The target was a NIPSNAP family containing protein from Deinococci, possibly a single domain of it. The binder was a nanobody (VHH) of 120 residues. Both are numbered sequentially along the chains shown.

Target sequence: MLLVRDVFQLHFGKTREALALIQEGRAIERRMGYPLSRVLVDVTGPYYTLVNESEFDSLGQLEAALGQMSQDAEWRQWYERFIPLVREGRREVYRVVE

Starting binder sequence: QVQLQESGGGLVQPGGSLRLSCAASGSVSSILVMGWYRQAPGKQREQVATISSSGYTNYADSVKGRFTISRDNAKNTVYLQMNSLKPEDTAVYYCNAAYDTWFFWFRRSWGQGTQVTVSS

Structure prediction before any mutation:
């Protein structure tokens, strides 16, 4: 199982708007048949941090999901609205070992 | 990669106007959002205005009603029309492009910056 963690450093004061957009993004993912992600915000550490975590069974499933999202018009329009709220971000992919 | 070239900065009196231009080259079809940021001496870089490839815009509160961002998609160029300039607008203005990469990550490219000085 893979954990995909997207860490977004938001522009100052944009957390409320970003959280609203994230809910729209999660609705698009659910329409596409993907499980809801877990959304986190900072309690400590850098202010204006938003984290999105999702799980995939394999690299193949992850690649297929990313390809479907990138081709979906609603998802792309959503992403174009989300990017301006983000100062910088990163994607981390981990294998869950248990 | 995406390369950015800014132009149009200069010295202007309070109340004056300037128009900045930023031309993008390279992998321009991957550009999702372009925008203008500024940095005054001793301050952090701040977002001024952005425009998406579909035309969706955002503005900092400090510039709303005075600045207008626009895009010429055929030329891969964005413009910042700055009206009613104030001394507080004095800064180096940087063009930025957020562009798509593999796995739908966005990366940012920055221009070299152009100085805007508002002084009598």
């Amino acid at each position: 199982m893979l954990l995909v963690r997207d860490v977004f450093q938001l522009h100052f004061g944009k957390t409320r708007e970003a959280l609203a957009l994230i809910q729209e993004g999660r609705a698009i993912e659910r329409r596409m048949g993907y499980p809801l992600s877990r959304v986190l915000v900072d309690v400590t550490g850098p202010y204006y941090t938003l984290v999105n975590e999702s799980e995939f069974d394999s690299l193949g499933q992850l690649e297929a999901a990313l390809g479907q999202m990138s081709q979906d018009a609603e998802w792309r329009q959503w992403y174009e609205r989300f990017i301006p709220l983000v100062r910088e971000g990163r994607r981390e992919v981990y294998r869950v070992v248990e | 990669q995406v390369q950015l070239q800014e132009s149009g900065g200069g010295l202007v009196q309070p109340g004056g106007s300037l128009r900045l231009s930023c031309a993008a080259s390279g992998s321009v079809s991957s550009i999702l959002v372009m925008g203008w940021y500024r940095q005054a001496p001793g301050k952090q870089r701040e977002q001024v205005a952005t425009i998406s490839s579909s035309g969706y815009t955002n503005y900092a509160d400090s510039v709303k009603g005075r600045f207008t961002i626009s895009r010429d998609n055929a030329k891969n160029t964005v413009y910042l029309q700055m009206n009613s300039l104030k001394p507080e607008d004095t800064a180096v203005y940087y063009c930025n492009a957020a562009y798509d990469t593999w796995f739908f990550w966005f990366r940012r490219s920055w221009g070299q910056g152009t100085q805007v000085t508002v002084s009598s």

Structures and binding effects alike were computed, not measured. Each trial replaced binder residues in the best design so far, called the template.

The site on the target was built mainly from helical residues (E63, L66, S70, W75, R76, Y79, E80, R81, I83, P84), bordered by strand residues D6, R87 and R91 and loop residues H11 and V86. It offered greasy and aromatic surface with charges around it. In the starting model, the binder's CDR1 residues L32 and V33 lay against the target's I83. CDR2 serines S52, S53 and S54 met E80, and Y56 met R81. Framework residue Q47 hydrogen-bonded to H11 and to the backbone of P84. CDR3 supplied F103, F104, W105, F106 and R108.

## Trial 1: S53R/F103L/F104G

S53, in CDR2, hydrogen-bonded to the target's E80. In CDR3, F103 packed on E63 and L66, with a backbone hydrogen bond to R91, while F104 packed on S70, W75 and Y79 and made a backbone hydrogen bond to Y79. As long as S53R/F103L/F104G was included, the binder was predicted to outbind the template by a wide margin, and all three replacements were carried forward. L103 kept the contacts of F103, whereas R53 only grazed E80 and G104 only grazed Y79 and R91. Direct contacts at these positions therefore do not explain the gain. Neighboring W105 now reached D6, F8, W75, W78 and Y79 as well as R91, perhaps because the small glycine left it room.

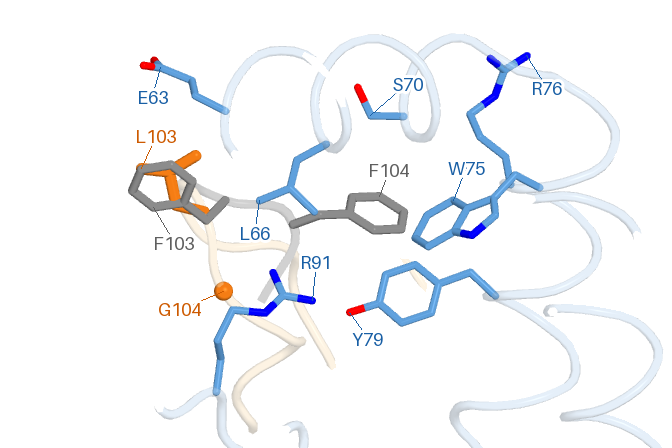
Close-up of F103L and F104G, with the old side chains gray, the new ones orange and target residues including E63, L66, W75 and Y79 blue. Here and below, any dashes link polar atoms that lie close in one sampled model; the text follows the consensus of the predictions, so the two can differ.

## Trial 2: D100L/W102R

Both positions lay in CDR3 and touched the target lightly: D100 met Y79, and W102 met E63. By the model's reckoning, the D100L/W102R variant was a far weaker binder than the template, which stayed unchanged. No reliable placement on the target emerged, so no new contacts could be read. An arginine near the acidic E63 would seem favorable by charge, so the contacts leave this result unexplained.

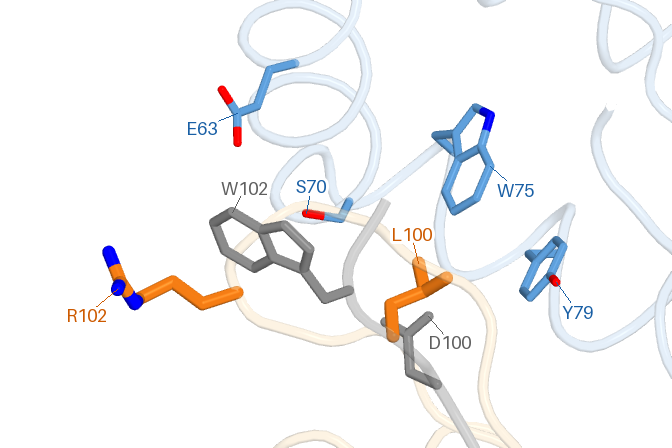
Close-up of D100L and W102R near target residues E63, S70, W75 and Y79.

## Trial 3: V33I/W102L

V33, in CDR1, packed on the target's E80 and I83; W102, in CDR3, made slight contact with E63. The takeaway for V33I/W102L was that predicted binding deteriorated severely, and the template was retained. The model could not settle the variant on the site. Isoleucine is only slightly larger than valine and equally nonpolar, and leucine gives up tryptophan's aromatic ring, but neither fact clearly accounts for so large a loss.

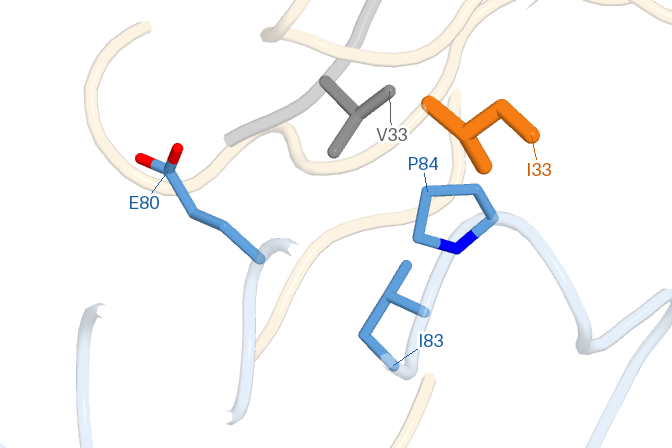
Close-up of V33I near target residues E80, I83 and P84.

## Trial 4: V28T/D100L/W102R

This set added a CDR1 replacement to the pair from trial 2. V28 had no steady contact with the target, while D100 and W102 still made only light contact with Y79 and E63. As far as binding the target went, V28T/D100L/W102R was predicted to be strongly detrimental, and the template stood. Again the modelled pose was too uncertain to interpret. The polar threonine did not rescue the CDR3 pair, which is unsurprising for a position that had not been touching the target.

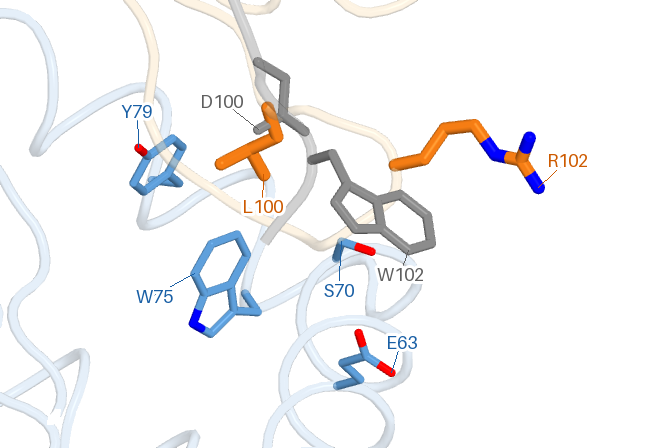
Close-up of D100L and W102R near target residues E63, S70, W75 and Y79.

## Trial 5: A98L/G104I

A98 and G104 were both small CDR3 residues. A98 lightly touched the target's I83, and G104 lightly touched Y79 and R91. Predicted binding by the A98L/G104I variant trailed that of the template by a wide margin, so neither replacement was kept. The complex had no dependable pose. Both new side chains were much bulkier, and crowding is a possible cause, though the trial cannot say at which position.

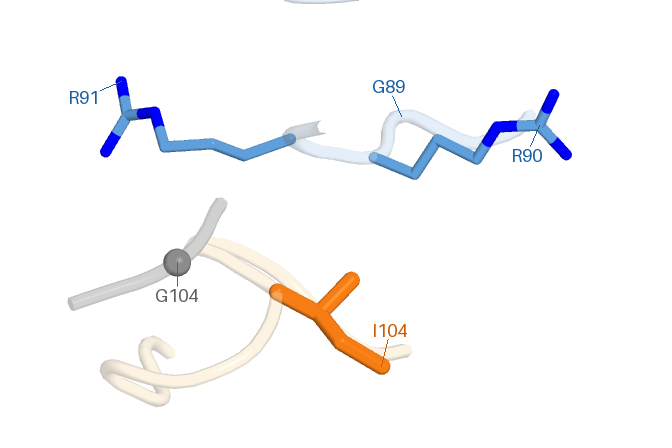
Close-up of G104I, laid onto the earlier design's pose, near target residues G89, R90 and R91.

## Trial 6: D100L/W105T

D100 still only grazed Y79. W105, also in CDR3, was far more engaged: it hydrogen-bonded to the target's D6 and packed on D6, F8, W75, W78, Y79 and R91. As long as D100L/W105T was included, the binder was expected to underperform the template by far, and the template was left as it was. The model offered no trustworthy arrangement of the complex. Threonine is too small to cover the surface that tryptophan had covered, which may have contributed.

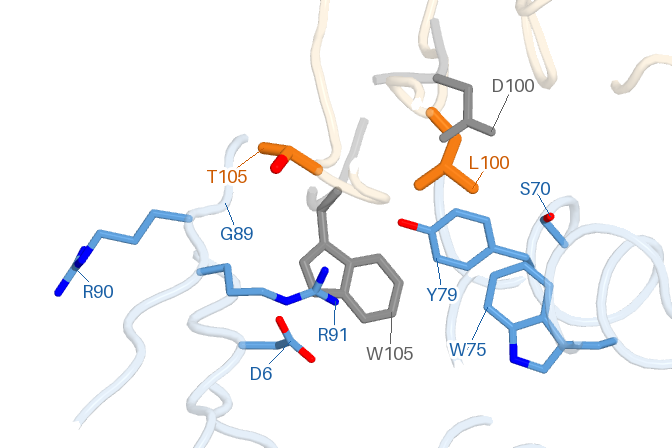
Close-up of D100L and W105T near target residues D6, S70, W75, Y79 and R91.

## Trial 7: G104M/W105T

G104 lightly touched Y79 and R91, next to the broad contacts of W105 with D6, F8, W75, W78, Y79 and R91. By the model's reckoning, the G104M/W105T variant was a much weaker binder than the template, which did not change. Here the new contacts were visible. M104 packed on L66, S70 and W75 and made a backbone hydrogen bond to Y79, but T105 merely grazed R91, and the binder's F106 lost both its packing on Y79 and its backbone hydrogen bond there. The methionine's gains probably did not repay those losses.

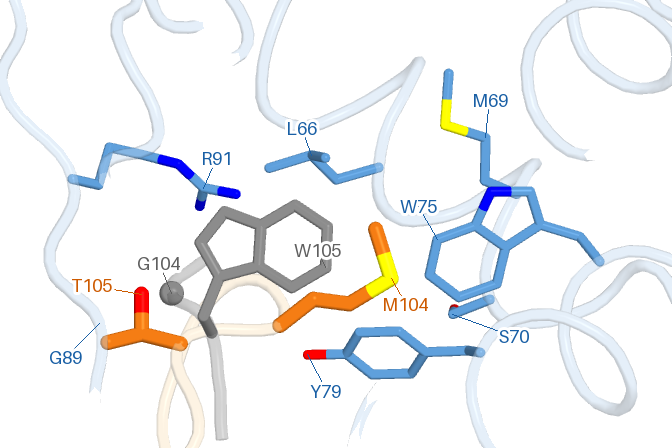
Close-up of G104M and W105T near target residues L66, S70, W75, Y79 and R91.

## Trial 8: A98W/F106D

A98 sat lightly against I83. F106, in the same loop, packed on the target's Y79, I83 and V86 and made a backbone hydrogen bond to Y79. The takeaway for A98W/F106D was a large predicted deterioration in binding, and the template was kept. No pose could be trusted. A charged aspartate is a poor match for the largely nonpolar surface that F106 had covered, although the bulky W98 may also have contributed.

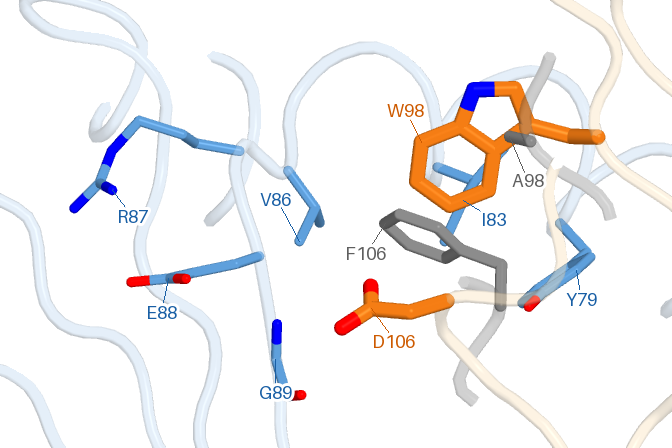
Close-up of A98W and F106D near target residues Y79, I83, V86 and R87.

## Trial 9: S30N/W102R/W105T

S30, in CDR1, had no steady contact with the target. W102 grazed E63, and W105 held its broad contacts from D6 to R91. As far as binding the target went, S30N/W102R/W105T was predicted to be highly detrimental, so the template remained. N30 and R102 found no steady partner, T105 packed only on R91, and F106 again lost its packing and backbone hydrogen bond to Y79. The likely cost was the aromatic surface of W105, with nothing gained in exchange.

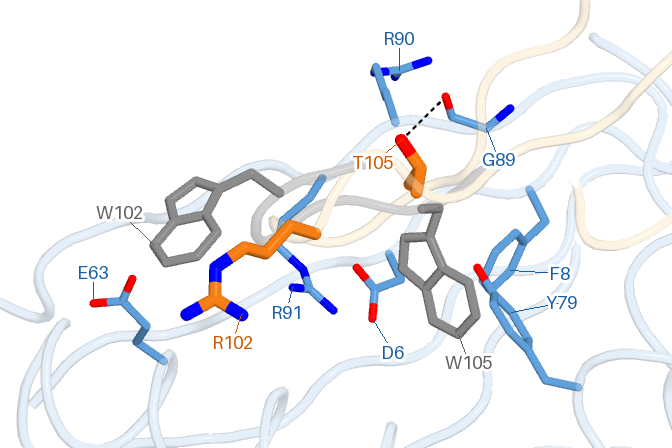
Close-up of W102R and W105T near target residues D6, F8, E63, Y79 and R91.

## Trial 10: S54R/L103F/F106W

S54, in CDR2, hydrogen-bonded to E80 through both its side chain and its backbone. L103 packed on E63 and L66 with a backbone hydrogen bond to R91, and F106 covered Y79, I83 and V86. Predicted binding by the S54R/L103F/F106W variant trailed far behind that of the template, and nothing was carried forward. The binder could not be docked with any certainty. Every new side chain was larger than the old one, so crowding is possible, but the positions cannot be separated.

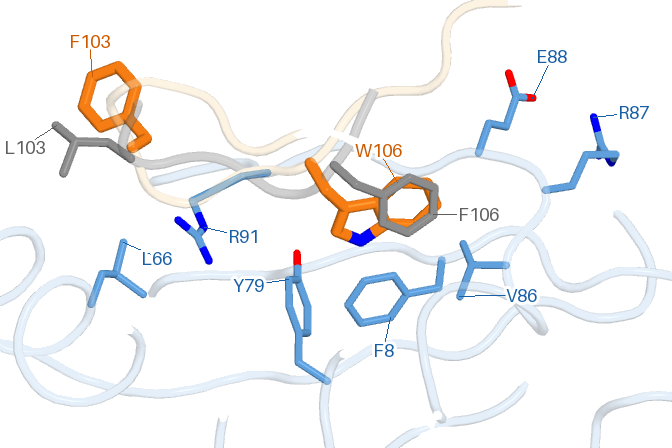
Close-up of L103F and F106W near target residues L66, Y79, V86, R87 and R91.

## Trial 11: F106V/R108W

F106 packed on the target's Y79, I83 and V86. R108, near the end of CDR3, used its side chain to hydrogen-bond to the backbone of I83, V86 and R87. As long as F106V/R108W was included, the binder was predicted to underperform the template by a large margin, and the template was unchanged. The resulting pose was unreliable. Tryptophan is unlikely to replace several hydrogen bonds made by one arginine, and valine offers less nonpolar surface than phenylalanine.

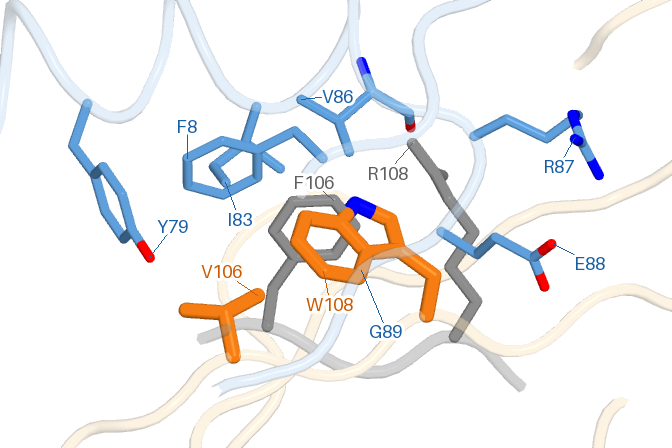
Close-up of F106V and R108W near target residues Y79, I83, V86 and R87.

## Trial 12: R53S/A98L/L103F

Two of these replacements restored starting residues. R53 only grazed E80, A98 grazed I83, and L103 packed on E63 and L66 with its backbone bonded to R91. By the model's reckoning, the R53S/A98L/L103F variant was a far weaker binder than the template, which was retained. The interface could not be modelled with confidence. The bulkier L98 may have been one burden, but the trial does not isolate it from the two reversions.

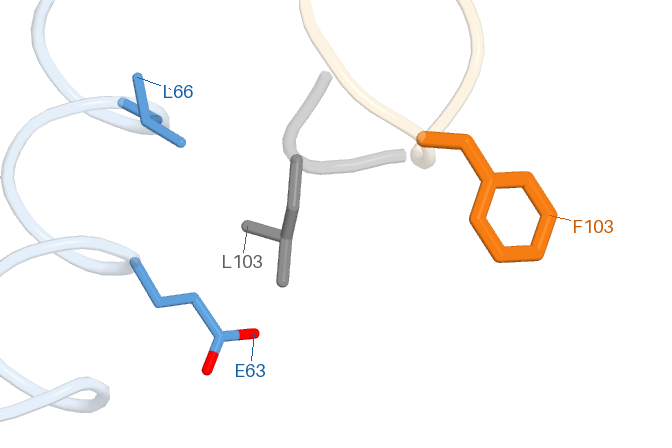
Close-up of L103F, laid onto the earlier design's pose, near target residues E63 and L66.

## Trial 13: Y99T/D100L

Y99, in CDR3, had no steady contact with the target, and its neighbor D100 only grazed Y79. The takeaway for Y99T/D100L was that predicted binding improved, and both replacements entered the template. T99 still touched nothing steadily, but L100 packed on W75, R76 and Y79. L32, Q47 and A98 also gained packing on E80, H11 and I83 respectively, while W105 lost its hydrogen bond to D6 and its packing on Y79, and F106 lost its backbone bond to Y79. Nonpolar leucine plausibly suited the aromatic surface better than charged aspartate did.

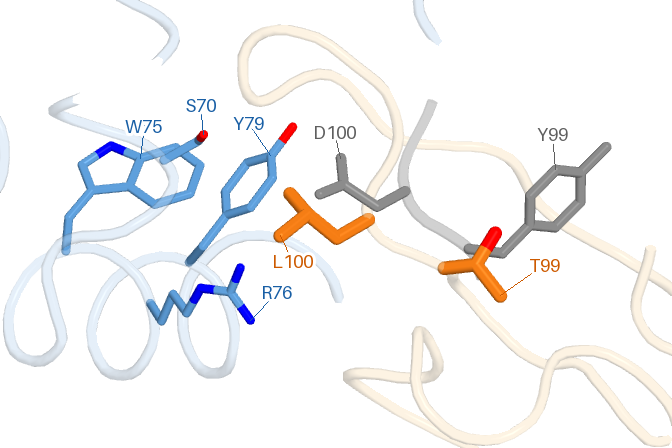
Close-up of Y99T and D100L near target residues S70, W75, R76 and Y79.

## Trial 14: R53H/F106M/R108P

R53 still only grazed E80. F106 now packed on the target's F8, Y79 and V86, and the R108 side chain still hydrogen-bonded to the backbone of I83, V86 and R87. As far as binding the target went, R53H/F106M/R108P was predicted to be severely detrimental, and the template held. No firm pose was obtained. Proline's side chain cannot form hydrogen bonds, so the loss of arginine's contacts is a plausible contributor.

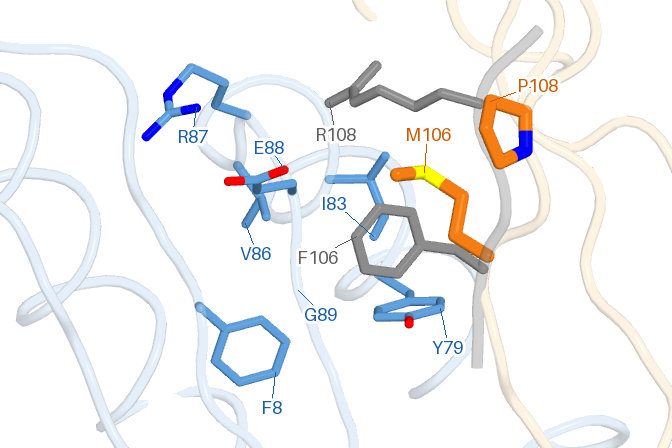
Close-up of F106M and R108P near target residues F8, Y79, I83, V86 and R87.

## Trial 15: S30N/W102R/W105T

The set from trial 9 was tried on the newer template, which carried T99 and L100. S30 still had no steady contact, W102 packed on E63, and W105 packed on D6, F8, G89, R90 and R91. Predicted binding by the S30N/W102R/W105T variant surpassed that of the template, and all three replacements were carried forward. N30 hydrogen-bonded to R76. R102 packed on E63, formed a salt bridge with it and made a backbone hydrogen bond to S70. T105 kept only R91, and F106 exchanged F8 for I83. The opposite charges of R102 and E63 probably helped offset the lost tryptophan surface.

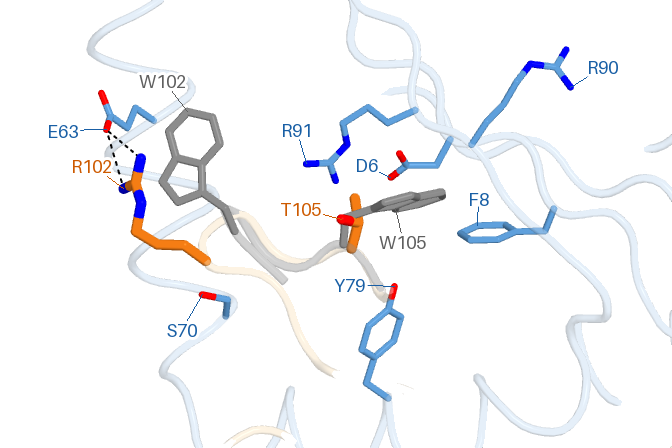
Close-up of W102R and W105T near target residues D6, F8, E63, S70 and R91.

## Trial 16: S52F/R102V

S52, in CDR2, hydrogen-bonded to and packed on E80, while R102 held its salt bridge to E63 and its backbone bond to S70. As long as S52F/R102V was included, the binder was expected to fall far short of the template, which stayed in place. The variant had no convincing pose. Neither new side chain can hydrogen-bond or pair with an acidic residue, a likely handicap beside E80 and E63.

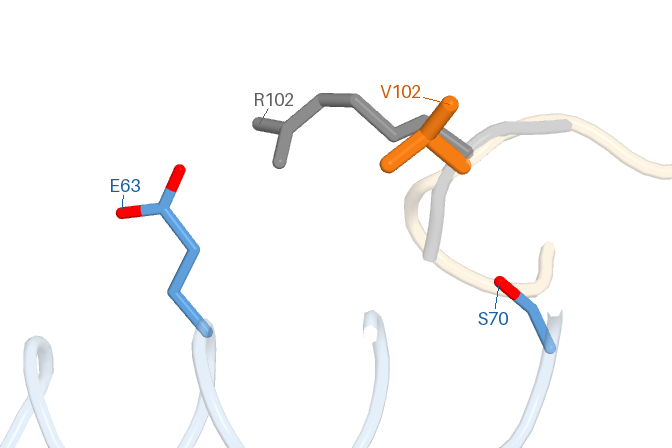
Close-up of R102V, laid onto the earlier design's pose, near target residues E63 and S70.

## Trial 17: L32D/V33Y/L100Y

L32 and V33, in CDR1, packed on the target's E80 and I83, with L32 also on Y79 and V33 also on P84. L100 packed on W75, R76 and Y79. By the model's reckoning, the L32D/V33Y/L100Y variant was a much weaker binder than the template, which was not altered. Its position on the target remained unresolved. Placing a negative aspartate near E80 was probably unfavorable, though the two tyrosines may also have mattered.

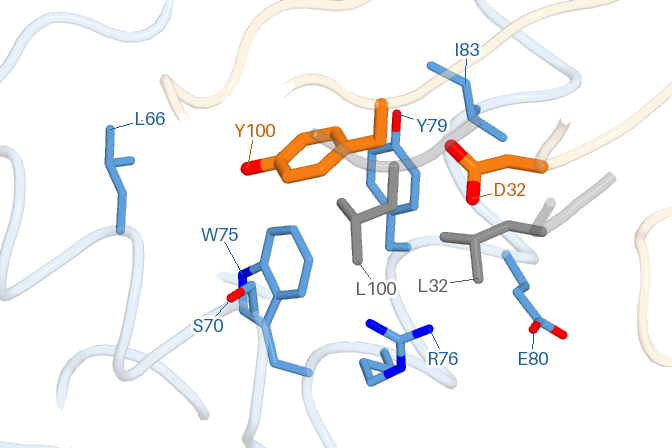
Close-up of L32D and L100Y near target residues W75, R76, Y79, E80 and I83.

## Final design

The best design was the template from trial 15, predicted to bind far better than the start. It carried S30N, S53R, Y99T, D100L, W102R, F103L, F104G and W105T.

Final binder sequence: QVQLQESGGGLVQPGGSLRLSCAASGSVSNILVMGWYRQAPGKQREQVATISRSGYTNYADSVKGRFTISRDNAKNTVYLQMNSLKPEDTAVYYCNAATLTRLGTFRRSWGQGTQVTVSS

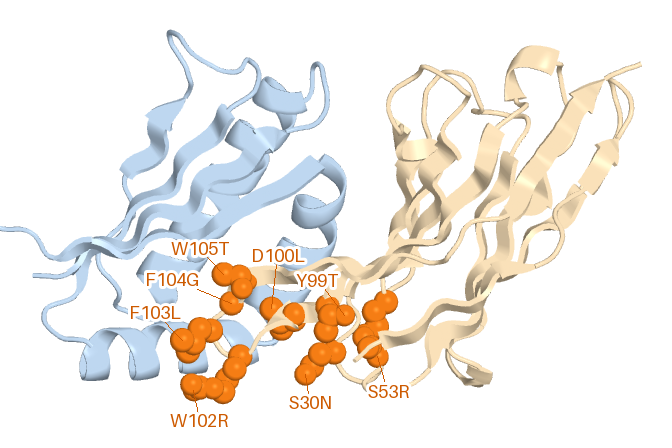
The whole final complex, with the target pale blue, the binder pale orange and the side chains that differ from the start shown as orange spheres.

## What this target wants from a binder

The predictions favored nonpolar side chains over the target's central helical surface: L32 and V33 around I83, L100 on W75 and Y79, and F106 on Y79, I83 and V86. Every replacement tried at F106 accompanied a large predicted loss, but always alongside other changes, so its own share is unknown.

Around that core, polarity and charge mattered. Small serines at 52 and 54 suited E80, R102 suited E63, N30 reached R76, and the R108 side chain held the backbone of I83, V86 and R87. Retaining these residues is the safer course, although none was tested alone.

At 98 and 104, small residues were favored; larger ones at 98, and isoleucine or methionine at 104, appeared only in losing sets. L103 kept its packing on E63 and L66, as the original phenylalanine had.

Context also counted. S30N/W102R/W105T was predicted to fail before Y99T/D100L was in place and to help afterward, so a replacement rejected on one template may merit another trial on a later one. The predictions advise against acidic residues near E80 or on the nonpolar patch, and against giving up R108.